Engineer: The target is a bacterial nucleotidyl transferase of the AbiEii/AbiGii toxin family: MQEEVLAAFFRRERRFFVTGGAALAGFHLHHRRTADLDLFTTSADLDHADEALRAVAQELGGTIENKETAPTFRRRLVKRGKDRVMVDLVVDHTFQVDPEKQVFGDIRVDPPEEILANKLCALLSRSEIRDLVDVFALERAGYSVEDALPRAKRKDGAVTPGSLAWILSEIEIGDDASVPGDIPVPELRAFLQDLISRLGRLAYPTRSDDA

The starting minibinder is: SEEEKFEEKMKEAKEELLELMKESEDPEEVAEEFHKRIEEMFGMDLEKLKSLALTNLKLLKEEGGGDWEKAIEILPKIDFMGTIEGYVLYVAKQ

All structures and binding effects discussed here are computed predictions, not measurements.

What happens with S to E at position 51 of the binder, together with L to I at position 52?

Analyst: Predicted binding is much weaker. In the starting design, our baseline, both sit on helix 3: S51 hydrogen-bonds to the target's W166, and L52 rests against target S163 and W166. The candidate has no reliable placement on the target. A longer, charged glutamate or an isoleucine branching near the backbone may fit poorly around the tryptophan, but their effects cannot be separated.

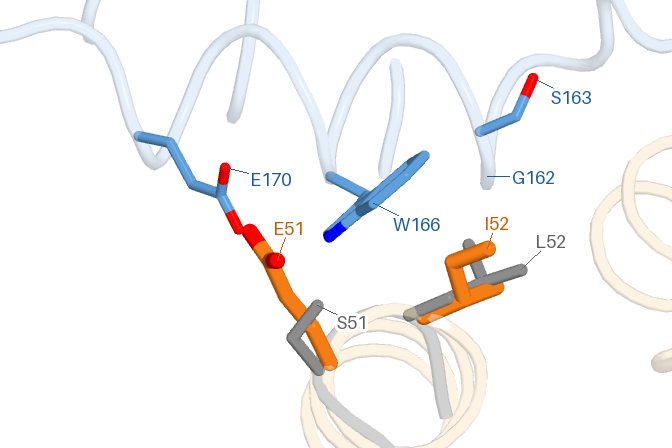
S to E at position 51 and L to I at position 52 are overlaid on the baseline pose near target S163 and W166, with old side chains gray, new ones orange and target residues blue. Throughout, dashed lines are the polar contacts of just the one model drawn; the text counts only contacts that most of the models share.

Engineer: What about L to V at position 60?

Analyst: That is a large predicted loss. L60, on helix 3, lies against the target's Y204, and with valine the bound arrangement is uncertain. Valine is also hydrophobic, but probably too short to reach the ring.

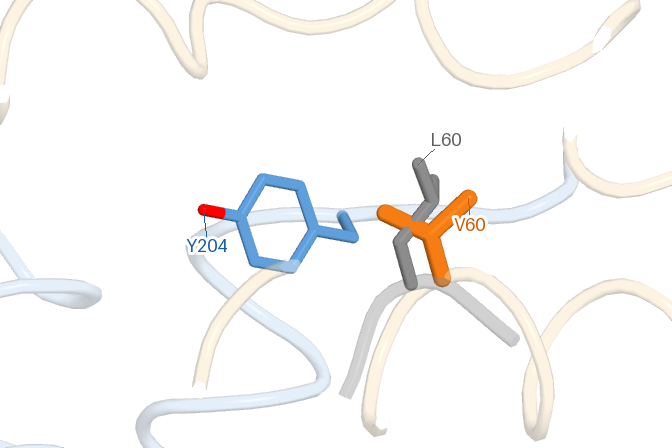
L to V at position 60 is overlaid on the baseline pose beside target Y204.

Engineer: And N to H at position 56, with Y to I at position 90?

Analyst: This candidate is far less likely to bind, by the model. N56 on helix 3 nestles against target G162 and Y204, hydrogen-bonding to the glycine's backbone and to the tyrosine. Y90 on helix 5 only grazes target A158. No dependable complex emerges. Disturbing N56's bonds is a plausible cause, though the pair does not isolate it.

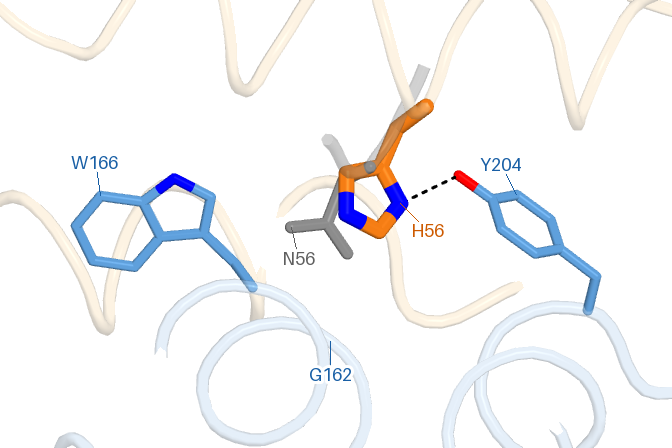
N to H at position 56 appears with target G162, W166 and Y204.

Engineer: How does E to D at position 63 fare?

Analyst: It is inferior to the baseline by the score. E63, on helix 3, contacts target G200, R201, Y204 and T206. Aspartate keeps the charge but is a carbon shorter, so lost reach may be responsible, although its own contacts are unresolved.

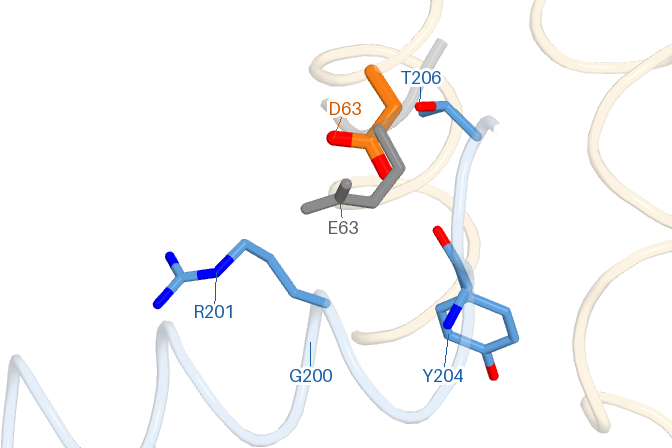
E to D at position 63 is overlaid on the baseline pose near target G200, R201, Y204 and T206.

Engineer: What does N to D at position 56 do?

Analyst: It is predicted to be very harmful, and leaves no trustworthy pose. Aspartate has nearly asparagine's shape, but its charged side chain cannot donate a hydrogen bond. The links to target G162 and Y204 likely depend on the neutral amide.

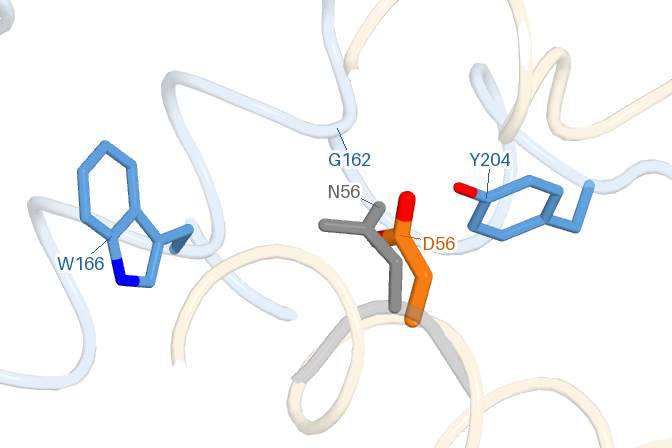
N to D at position 56 is overlaid on the baseline pose among target G162, W166 and Y204.

Engineer: And N to Q at position 56?

Analyst: Predicted binding is far weaker. Glutamine keeps the amide but carries it one carbon farther out, and the binder cannot be placed with confidence. This suggests that bonding to target G162 and Y204 demands a particular length as well.

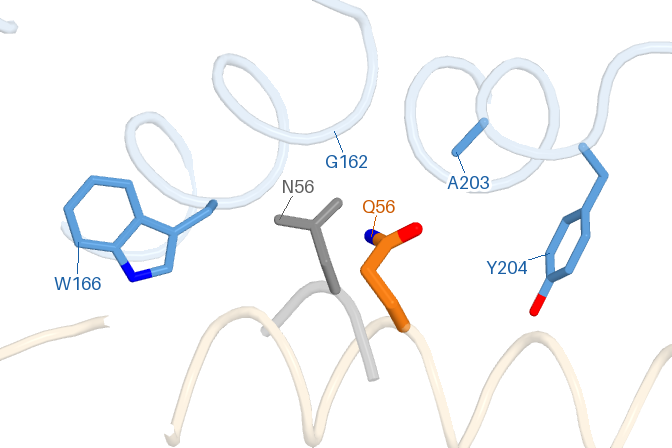
N to Q at position 56 is shown with target G162, W166, A203 and Y204.

Engineer: What comes of L to M at position 52 plus E to F at position 63?

Analyst: The pair is far inferior by the score. In the baseline, L52 meets target S163 and W166, while E63 lies by target R201, Y204 and their neighbours. The new contacts are uncertain. A bulky phenyl ring may not suit that partly polar patch, but methionine could also contribute.

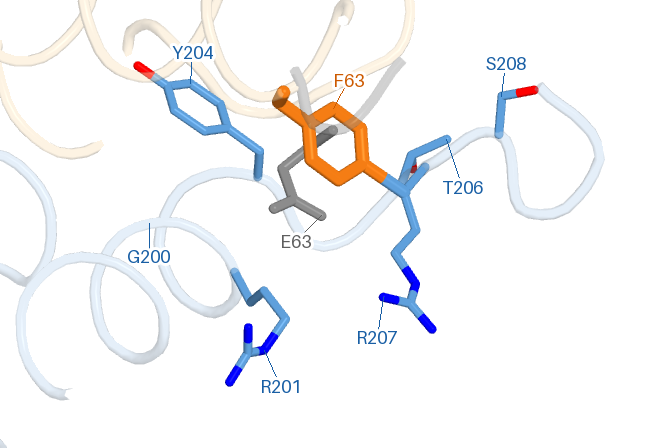
E to F at position 63 appears near target G200, R201, Y204 and T206.

Engineer: How about G to Y at position 86?

Analyst: A large predicted loss follows. G86 on helix 5 just brushes target G157 and A158, and the tyrosine version finds no convincing fit. There may be no room for a ring where the helix passes this target loop.

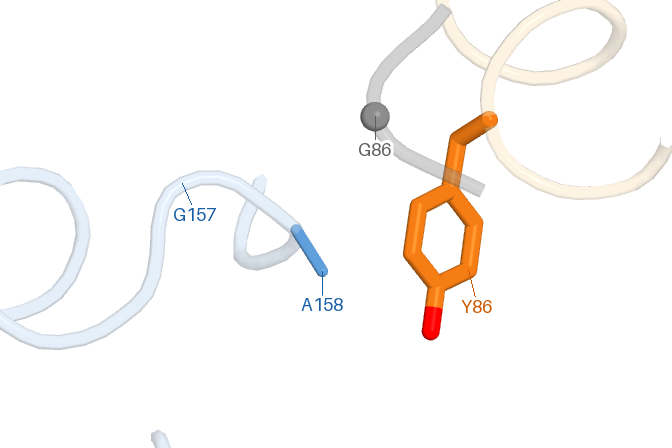
G to Y at position 86 is shown beside target G157 and A158.

Engineer: And T to K at position 83?

Analyst: By the model, the candidate is much less likely to bind. T83 on helix 5 hydrogen-bonds to target T160 and sits against G162 and S163. Lysine's position is unresolved, but a long, charged chain probably cannot reproduce the close fit of threonine and its hydroxyl.

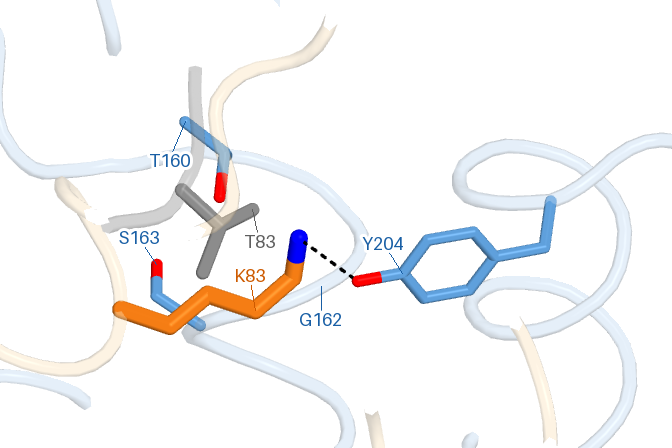
T to K at position 83 appears with target T160, G162 and S163.

Engineer: What happens with E to Q at position 63 and Y to R at position 90?

Analyst: Predicted binding is much stronger, and both substitutions enter the baseline. Where Y90 only skimmed target A158, R90 lies against target L124, hydrogen-bonds to S125 and forms a salt bridge with D156. The binder's Q63 keeps contact with target R201 and Y204, though not G200 or T206. Arginine's reach and positive charge seem to suit the acidic loop residue, while glutamine preserves glutamate's length. Neither substitution can take sole credit.

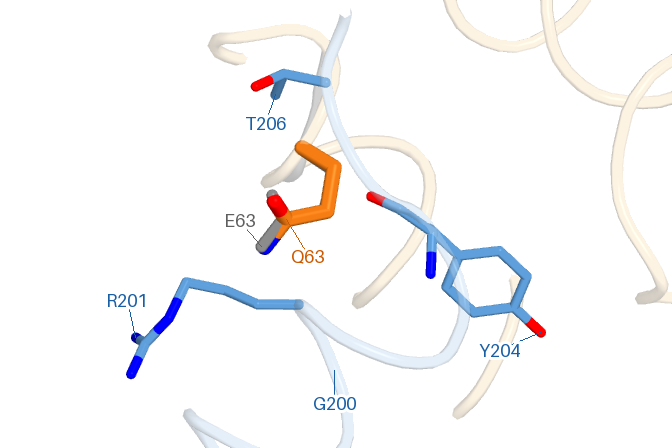
E to Q at position 63 is shown with target G200, R201, Y204 and T206.

Engineer: On that baseline, what does L to R at position 52 do?

Analyst: It is predicted to be strongly harmful. L52 leans on target W166, and with arginine there is no reliable complex. A long, charged group is probably hard to accommodate where leucine covers the ring.

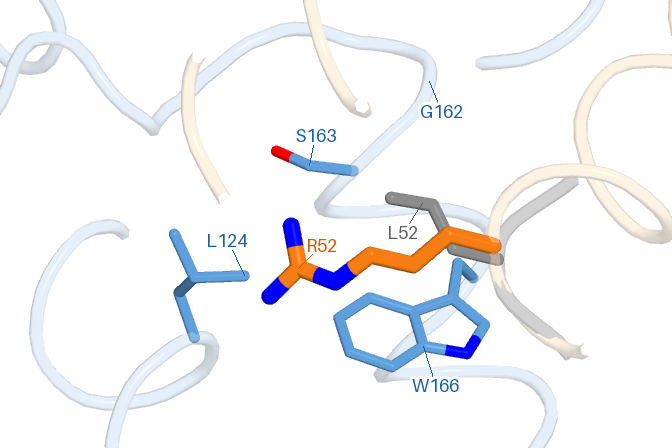
L to R at position 52 is overlaid on the baseline pose near target L124, S163 and W166.

Engineer: What about N to G at position 56?

Analyst: The candidate is far inferior by the score, with no well-defined pose. Glycine removes the side chain that bonds to target G162 and Y204, and may also loosen helix 3.

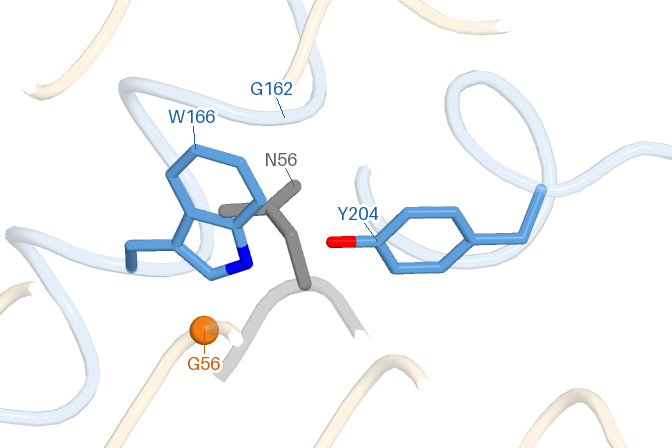
N to G at position 56 appears beside target G162, W166 and Y204.

Engineer: And S to T at position 51, with L to F at position 59?

Analyst: Together they bring a large predicted loss. S51 hydrogen-bonds to target W166, and L59, also on helix 3, fits against target G200 and Y204. Both replacements add bulk, so crowding is plausible, but the new arrangement is uncertain and either could be responsible.

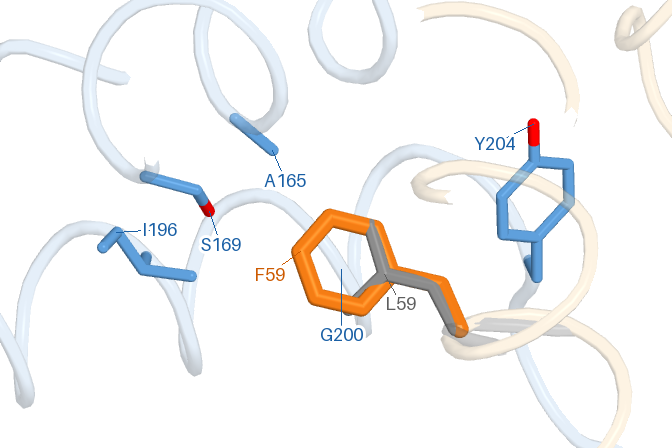
L to F at position 59 is overlaid on the baseline pose near target I196, G200 and Y204.

Engineer: How does I to G at position 78 fare?

Analyst: It is a predicted gain, and joins the baseline. I78, in a binder loop, rests on target Y204, whereas G78 only grazes target A203, Y204 and P205. Contacts appear elsewhere, however. The binder's Q63 hydrogen-bonds to the backbone of target Y204, I74 on binder helix 4 settles against that tyrosine, and the binder's D79 forms a backbone-to-backbone hydrogen bond with target A203. A small, flexible glycine may let these neighbours move closer.

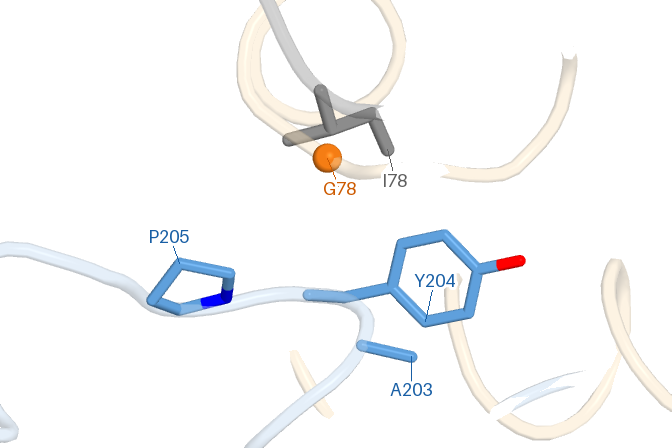
I to G at position 78 is shown with target A203, Y204 and P205.

Engineer: What about L to M at position 52, with G to S at position 82?

Analyst: The pair is predicted to be harmless but no real help, so the baseline stays. M52 keeps leucine's contact with target W166 while losing S163. On helix 5, S82 brushes target T160 as lightly as glycine does. Methionine seems an adequate hydrophobic stand-in here, which hints that phenylalanine drove the earlier loss when positions 52 and 63 changed together, although the baseline differs.

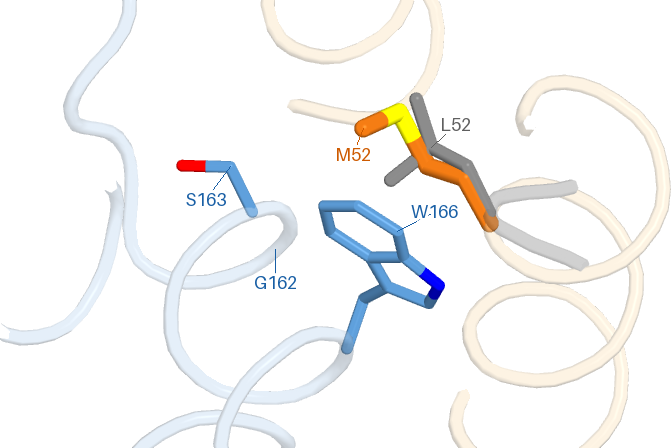
L to M at position 52 appears near target G162, S163 and W166.

Engineer: Which design comes out best overall?

Analyst: It carries E to Q at position 63, I to G at position 78 and Y to R at position 90, with a confidently modelled interface and much stronger predicted binding than the start: SEEEKFEEKMKEAKEELLELMKESEDPEEVAEEFHKRIEEMFGMDLEKLKSLALTNLKLLKEQGGGDWEKAIEILPKGDFMGTIEGYVLRVAKQ

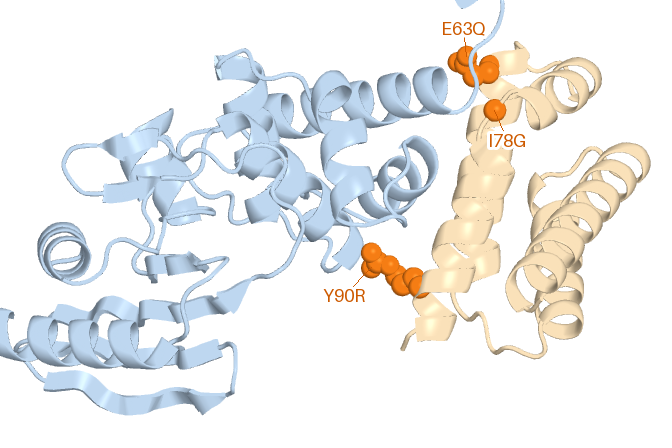
The whole final complex shows the target in pale blue and the binder in pale orange, with side chains that differ from the start as orange spheres.

Engineer: What does this target want from a binder?

Analyst: The predictions favor close packing around the target's W166 and Y204. On the binder, K48, T55 and a hydrophobic leucine or perhaps methionine at 52 cover the tryptophan, while S51 hydrogen-bonds to it. The binder's nonpolar L59, L60, I74 and F80 surround the tyrosine.

Polar contacts appear to need precise geometry: asparagine at 56 for target G162 and Y204, and threonine at 83 for target T160. Glutamine at 63 and arginine at 90 are favored as a pair, reaching the target's Y204 backbone and D156 respectively. Glycine is favored at 78, apparently because it lets its neighbours engage.

The predictions argue against replacing N56, even with a close relative, shortening the side chains at 60 or 63, putting long, positively charged residues at 52 or 83, and adding a large ring at 86.